Researcher: How does the starting design sit? It is a nanobody against the C-terminal domain of bacterial DnaA, the chromosomal replication initiator.

Target: MSIDQVLSAVSEHTGVSVDRIIGKRRDQATAEARRIAMYMLREDAHLTSTRVGQAIGGKDHSTVLYAQKRFEQLMEIDSSKRDHLAAIRNILTRSRRVPTQAH

Starting nanobody: DVQLVESGGGLVNPGGSLRLSCAASGRTSSIKASGWFRQAPGKEREFVVAIRRDGKTFDAVSLEGRFTISRDNAKNTVYLQINSLRPEDTAVYYCASSVFNDGFDDILVDDMDYWGQGTLVTVSS

A model of the two together, with the target as the first chain:
Amino acid sequence: MSIDQVLSAVSEHTGVSVDRIIGKRRDQATAEARRIAMYMLREDAHLTSTRVGQAIGGKDHSTVLYAQKRFEQLMEIDSSKRDHLAAIRNILTRSRRVPTQAH
Amino acid sequence: DVQLVESGGGLVNPGGSLRLSCAASGRTSSIKASGWFRQAPGKEREFVVAIRRDGKTFDAVSLEGRFTISRDNAKNTVYLQINSLRPEDTAVYYCASSVFNDGFDDILVDDMDYWGQGTLVTVSS
Repeated sequence: MSIDQVLSAVSEHTGVSVDRIIGKRRDQATAEARRIAMYMLREDAHLTSTRVGQAIGGKDHSTVLYAQKRFEQLMEIDSSKRDHLAAIRNILTRSRRVPTQAH
Repeated sequence: DVQLVESGGGLVNPGGSLRLSCAASGRTSSIKASGWFRQAPGKEREFVVAIRRDGKTFDAVSLEGRFTISRDNAKNTVYLQINSLRPEDTAVYYCASSVFNDGFDDILVDDMDYWGQGTLVTVSS
């Protein structure tokens, strides 16, 4: 699973462009999309927090770790967060191909 | 727990300035970030400006630097200075605090743990 695949899926679901997700705008919709992207790059793409920070506007790794932890906490109490995540994962499943064994 | 009380709202003319205050009480040492949000009639609550415990400040880019946060630790009070007021700044302004956010520059409504009741700012048209 690539960074571009995750960002495109988040963008499709949220309506926030990839450029805004990796940019510096702090409106609620953009900031939420960015947090979801950070979470999924950690949990679904298995990237390090440093690599995720580099992909998302040059954020420090501590920013990524906080976003991951906070989104996990919110999913415990807010089903809409879980619903957003499930919907984005469904988009990824439809757009992904089975990885080849080639290097 | 933390209690937050806003003050300083009112009616102002366009181009004017206003200073809002947010006095915090209770377990104020647990606060890692403080900020201001606003909600105009018929709209969702939006981020305005925040300050972290380390003193770094963050603002909404769309507000063009007209909103400045400051903090007086001796009084457990944060301030919002609003300059060059416009009719679209008419809203209820809310003070909020977080006990989690000490490393972030993205400030979301659901990151805030405590909220004040709000103070109304009306800019005449």

Modeller: It binds, in the model, mostly through CDR3, which lies against a largely helical surface rich in arginine and lysine. Numbering runs sequentially along each chain, without an antibody scheme. Binder F100, N101 and F104 gather around target Y66, and binder L108 rests against target Q28, A31, E32 and R35. The loop's aspartates form salt bridges: D105 to target R26 and K59, D106 to R34, D110 to R35 and K81, and D111 to R35 and R70. All structures and outcomes here come from computational predictions assessed at the interface, not from measurements.

Researcher: What does D111Y do to the nanobody?

Modeller: It ranks far lower than the starting design, our parent. Binder D111 pairs with target R35 and R70, and tyrosine replaces that compact negative charge with a bulky neutral ring. The mutant has no reliable predicted placement, so its contacts are unknown, but the arginines probably need the carboxylate.

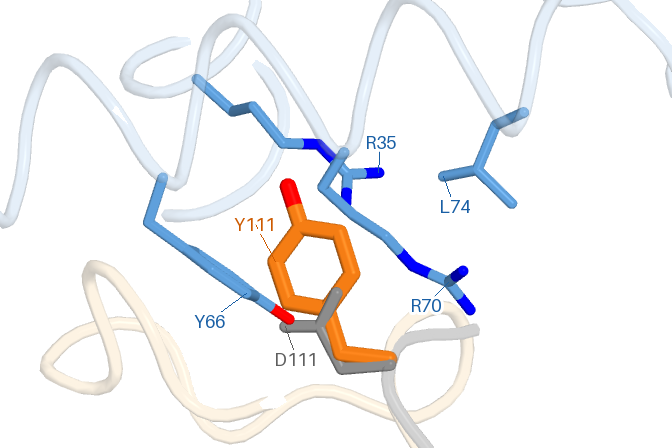
D111Y overlaid on the parent's pose near target R35, Y66, R70 and L74, with old side chains gray, new ones orange and target residues blue. Throughout, dashed lines are the polar contacts of just the one model drawn; only those that persist from model to model count as bonds in the text.

Researcher: And D59N+D105H?

Modeller: This mutant ranks lower, and its position on the target is uncertain. Binder D59, in CDR2, only grazes target R26, whereas D105 forms salt bridges with target R26 and K59. Losing the charge at 105 seems the likelier cause, though the changes are not separated.

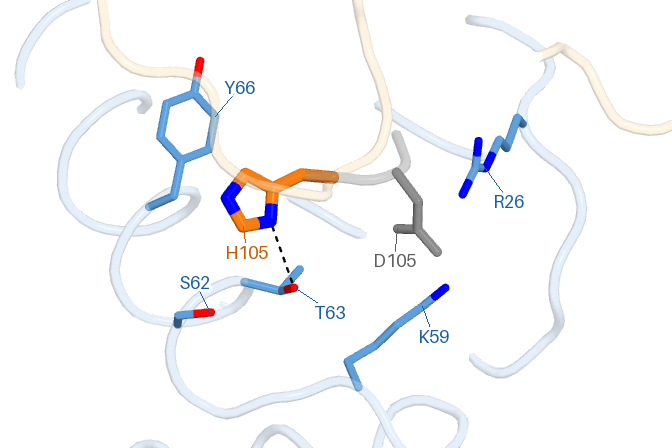
D105H with target R26, K59, S62, T63 and Y66.

Researcher: How about D105A+L108R+D111Y?

Modeller: It ranks far lower, with no dependable binding arrangement. It strips acids from the loop and puts a positive charge at binder 108, beside target R35. D111Y alone already causes a large drop, so this says little about the other changes.

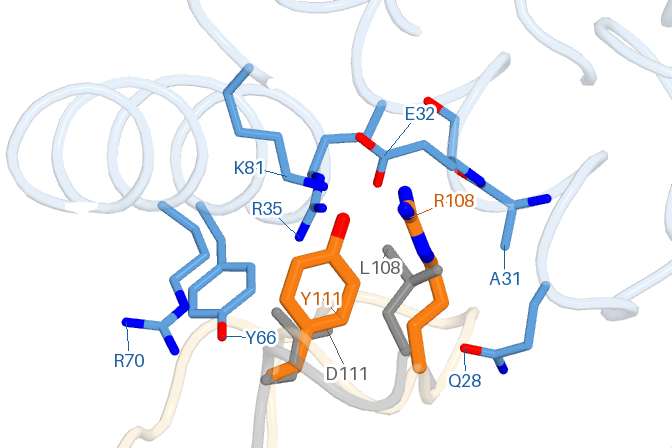
L108R and D111Y overlaid on the parent's pose near target Q28, E32, R35, Y66 and R70.

Researcher: What happens with G103H?

Modeller: The rank is essentially unchanged, so the parent stays. Histidine keeps the backbone hydrogen bond that glycine makes to target T63 and adds contact with target S62, while binder D110 loses its salt bridge to target R35. There seems to be room for a side chain here, without a net benefit from this one.

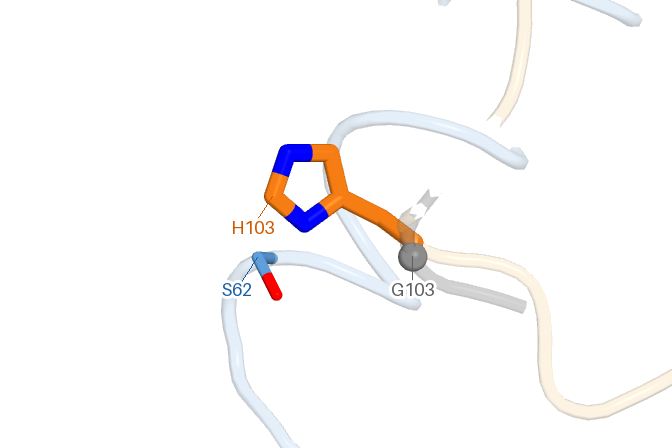
G103H beside target S62.

Researcher: Where does V109Y+D110M land?

Modeller: It ranks far lower, and the prediction cannot settle on a placement. Binder V109 lies against target Q28, and tyrosine needs much more room. Methionine cannot reproduce the salt bridges from D110 to target R35 and K81, and any relief from removing an acid near target E32 apparently falls short. Either change could be responsible.

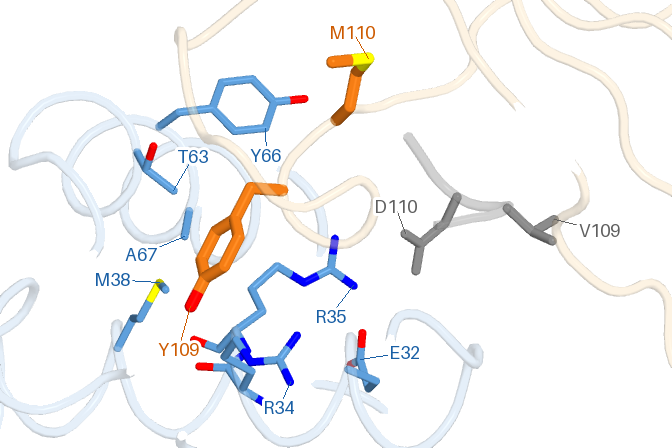
V109Y and D110M overlaid on the parent's pose near target E32, R34, R35, M38 and Y66.

Researcher: And D106Y+D110L?

Modeller: That ranks far lower too, without a trustworthy docked structure. Binder D106 pairs with target R34, and D110 with R35 and K81. Neutral, more hydrophobic replacements would leave those positive groups short of partners, although the cost cannot be divided between the changes.

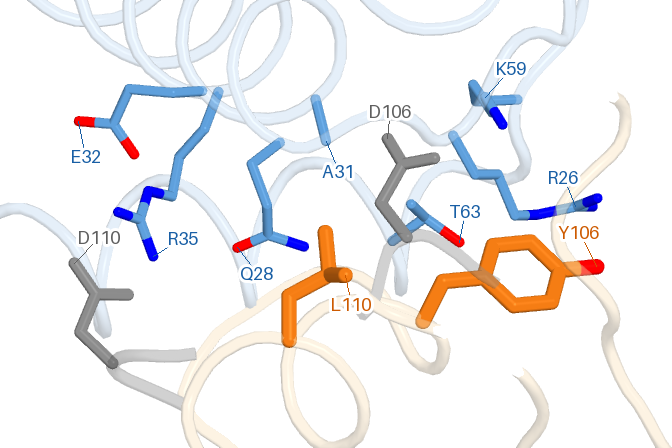
D106Y and D110L overlaid on the parent's pose near target R26, A31, E32, R35 and K59.

Researcher: What about D105S+I107T?

Modeller: The mutant ranks far lower, and how it would sit is unclear. Serine is polar but lacks the charge D105 offers target R26 and K59. Binder I107 reaches target Q28 through a backbone hydrogen bond, which threonine could in principle keep. That points toward the lost acid, though I107T might also disturb the loop.

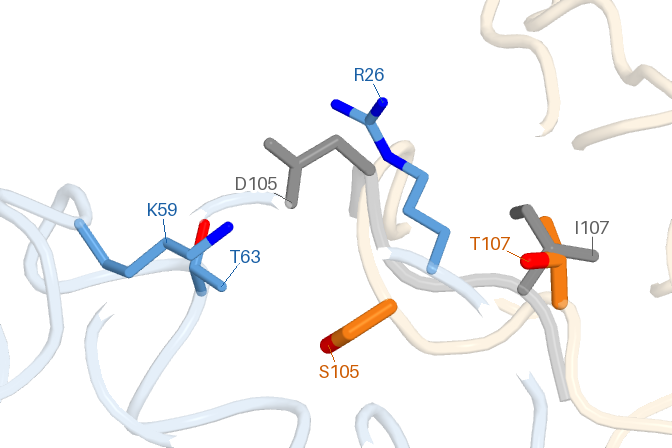
D105S and I107T overlaid on the parent's pose near target R26, K59 and T63.

Researcher: How does N101Y fare?

Modeller: It ranks higher and becomes the parent. Asparagine already touches target Y66, and tyrosine keeps that contact, plausibly offering the ring a broader, aromatic surface. The loop adjusts as well: binder F104 gains a backbone hydrogen bond to target T63, while binder D106 leaves target A31 and binder I107 loses its bond to target Q28.

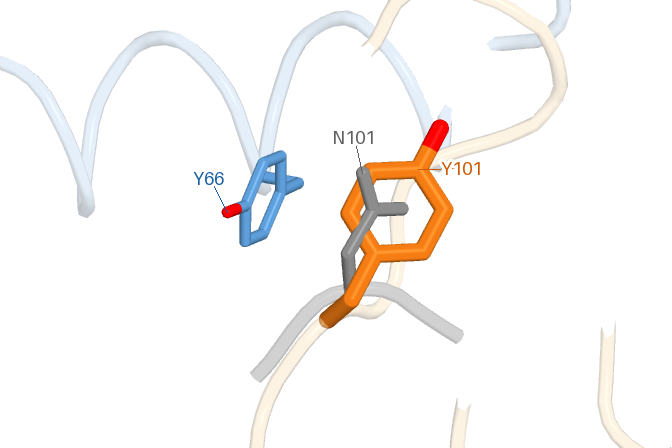
N101Y beside target Y66.

Researcher: What does G103P+D106E do on that parent?

Modeller: It ranks far lower, with no convincing placement. In this parent, binder G103 just brushes target T63 and Y66, and D106 forms salt bridges with target R34 and K59. Glutamate keeps the charge but is longer, and proline restricts the backbone, so the loop's shape may be the difficulty.

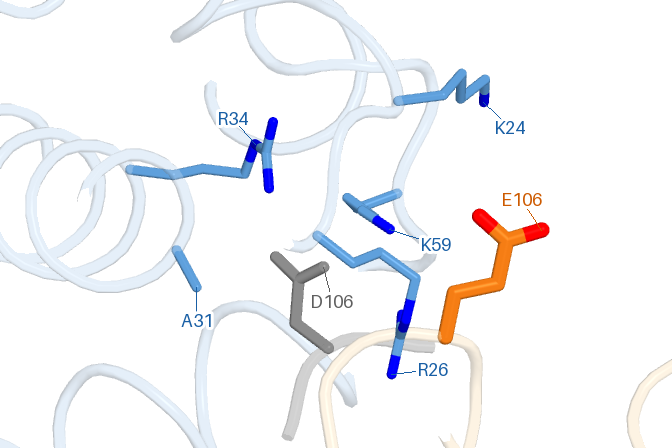
D106E with target K24, R26, A31, R34 and K59.

Researcher: And F100A?

Modeller: It ranks lower. The binder's phenylalanine lies against target Y66 and R70, whereas alanine scarcely reaches Y66. Binder D111 also loses its salt bridge to R70, suggesting that the ring both covers the surface and helps position that arginine.

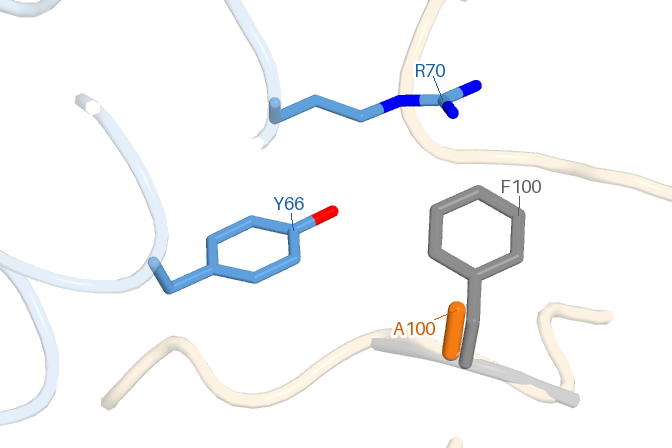
F100A with target Y66 and R70.

Researcher: What comes of G103P+D106E+L108I?

Modeller: This one ranks higher, and all three changes pass into the new parent. Binder E106 keeps the salt bridges to target R34 and K59, adds one to R35, and rests against R26 and A31. P103 makes no consistent contact, and I108 touches the same residues as leucine. Further along, binder M112 gains a backbone hydrogen bond to target R70, and D113 a salt bridge to it. Binder F47 and D59 let go of target R26, and F104 loses its bond to target T63.

Only L108I separates this from the much lower-ranked G103P+D106E, so it makes the difference in this combination. Its own contacts do not explain why. Perhaps isoleucine, branching closer to the backbone, favors a loop shape that accommodates the other changes.

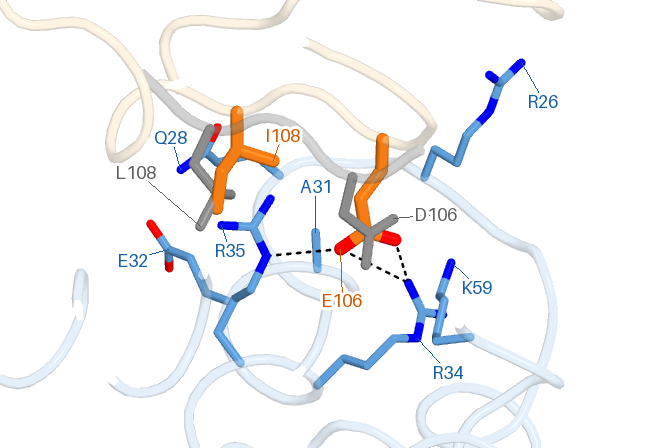
D106E and L108I with target R26, Q28, A31, E32, R34, R35 and K59.

Researcher: How does D111V compare?

Modeller: It ranks far lower, and the model cannot place it with confidence. Binder D111 now forms a salt bridge with target R35 and a hydrogen bond with target Y66, and valine's side chain can make neither. Since both a small and a large neutral replacement fare badly, the missing carboxylate is a better explanation than size.

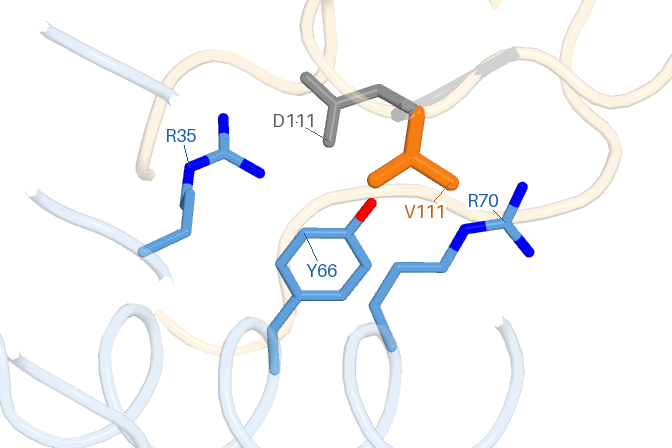
D111V overlaid on the parent's pose near target R35, Y66 and R70.

Researcher: And Y101D+I108L+D110E?

Modeller: The mutant ranks far lower, leaving its contacts uncertain. It removes the binder's ring at 101 from target Y66, lengthens the acid that pairs with target K81 near the like-charged E32, and restores leucine at 108. That reversal recreates the unfavorable combination of leucine with P103 and E106, so it may be enough by itself.

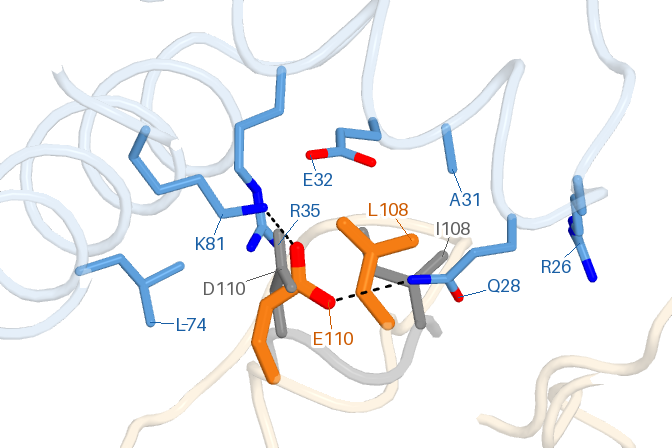
D110E and I108L with target R26, Q28, E32, R35, L74 and K81.

Researcher: What about D102I+M112F?

Modeller: It ranks higher and takes over as parent. Binder D102 has no lasting target contact, and isoleucine there just reaches target Y66. Binder M112 makes a backbone hydrogen bond to target R70, which phenylalanine only skims in this model. Such light contacts do not explain the gain, and neither change can be credited alone.

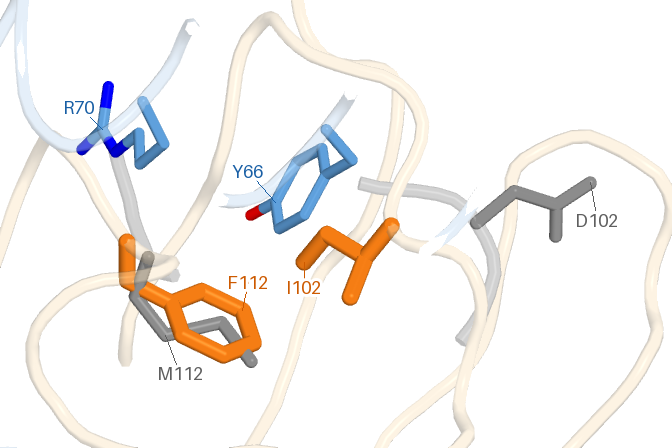
D102I and M112F with target Y66 and R70.

Researcher: And I102E+F112S?

Modeller: That ranks far lower, with no well-defined placement. The parent's side chains make only glancing contact with target Y66 and R70, so lost contact hardly accounts for the drop. Hydrophobic bulk may instead support the loop itself. An acid at 102 is unlikely to be the whole story, since earlier parents carry aspartate there.

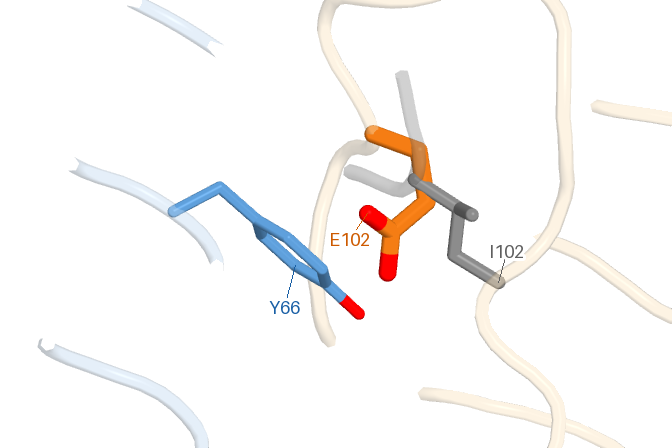
I102E overlaid on the parent's pose near target Y66.

Researcher: What does V109A do?

Modeller: It ranks higher and is carried forward. Valine lies against target Q28 and makes a backbone hydrogen bond to it, while alanine has no regular target contact. Binder framework residue R45 now forms a backbone hydrogen bond with Q28, as binder E44 and I108 move off it. Binder P103 gains contact with target T63 and F104 with target M38, while F100 leaves target Q73. The smaller side chain may let the loop settle differently.

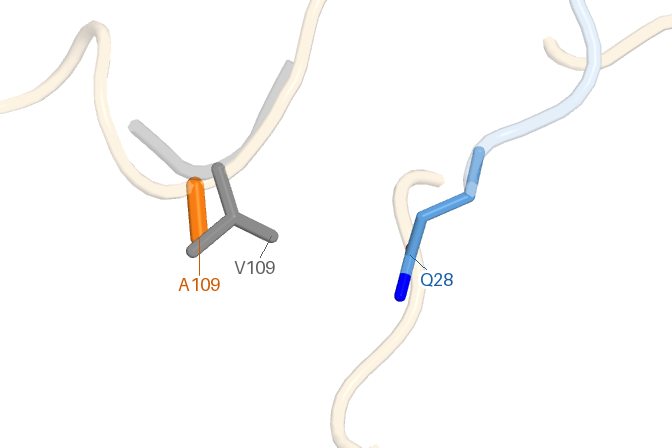
V109A beside target Q28.

Researcher: Which design is best overall?

Modeller: That last mutant, which carries N101Y+D102I+G103P+D106E+L108I+V109A+M112F. It ranks far higher than the start, and its predicted interface is confident.

Final nanobody: DVQLVESGGGLVNPGGSLRLSCAASGRTSSIKASGWFRQAPGKEREFVVAIRRDGKTFDAVSLEGRFTISRDNAKNTVYLQINSLRPEDTAVYYCASSVFYIPFDEIIADDFDYWGQGTLVTVSS

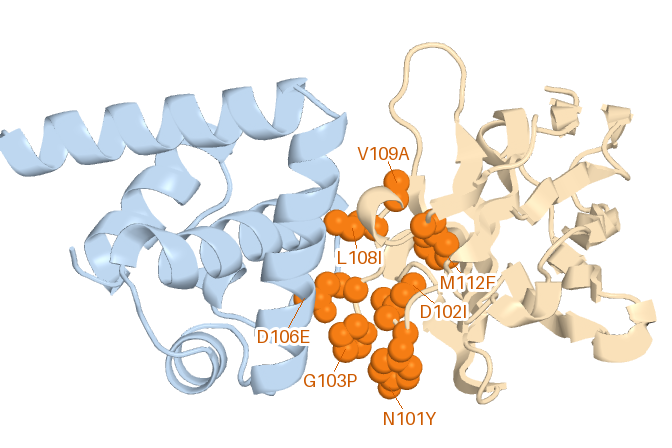
The final complex, with the target pale blue, the binder pale orange and side chains that differ from the start as orange spheres.

Researcher: So what does this target want from a binder?

Modeller: The predictions favor a loop that combines well-placed acids with hydrophobic anchors. In the final model, binder E106 pairs with target R34 and K59, D110 with K81, D111 with R35, and D113 with R70. Binder F104 nestles among target R35, M38, K59, T63, Y66 and A67, though no mutant tests it. P103 lies against target T63 and Y66, and I108 against E32 and R35.

Around that core, the rankings favor aromatic rings at binder 100 and 101, a small residue at 109, and hydrophobic side chains at 102 and 112, judged as a pair. They argue against neutralizing D111 and, less directly, the acids at 105, 106 and 110, which are only ever removed alongside other changes. They also caution against extra bulk at 109, and against combining P103 and E106 with leucine at 108, where the predictions prefer isoleucine.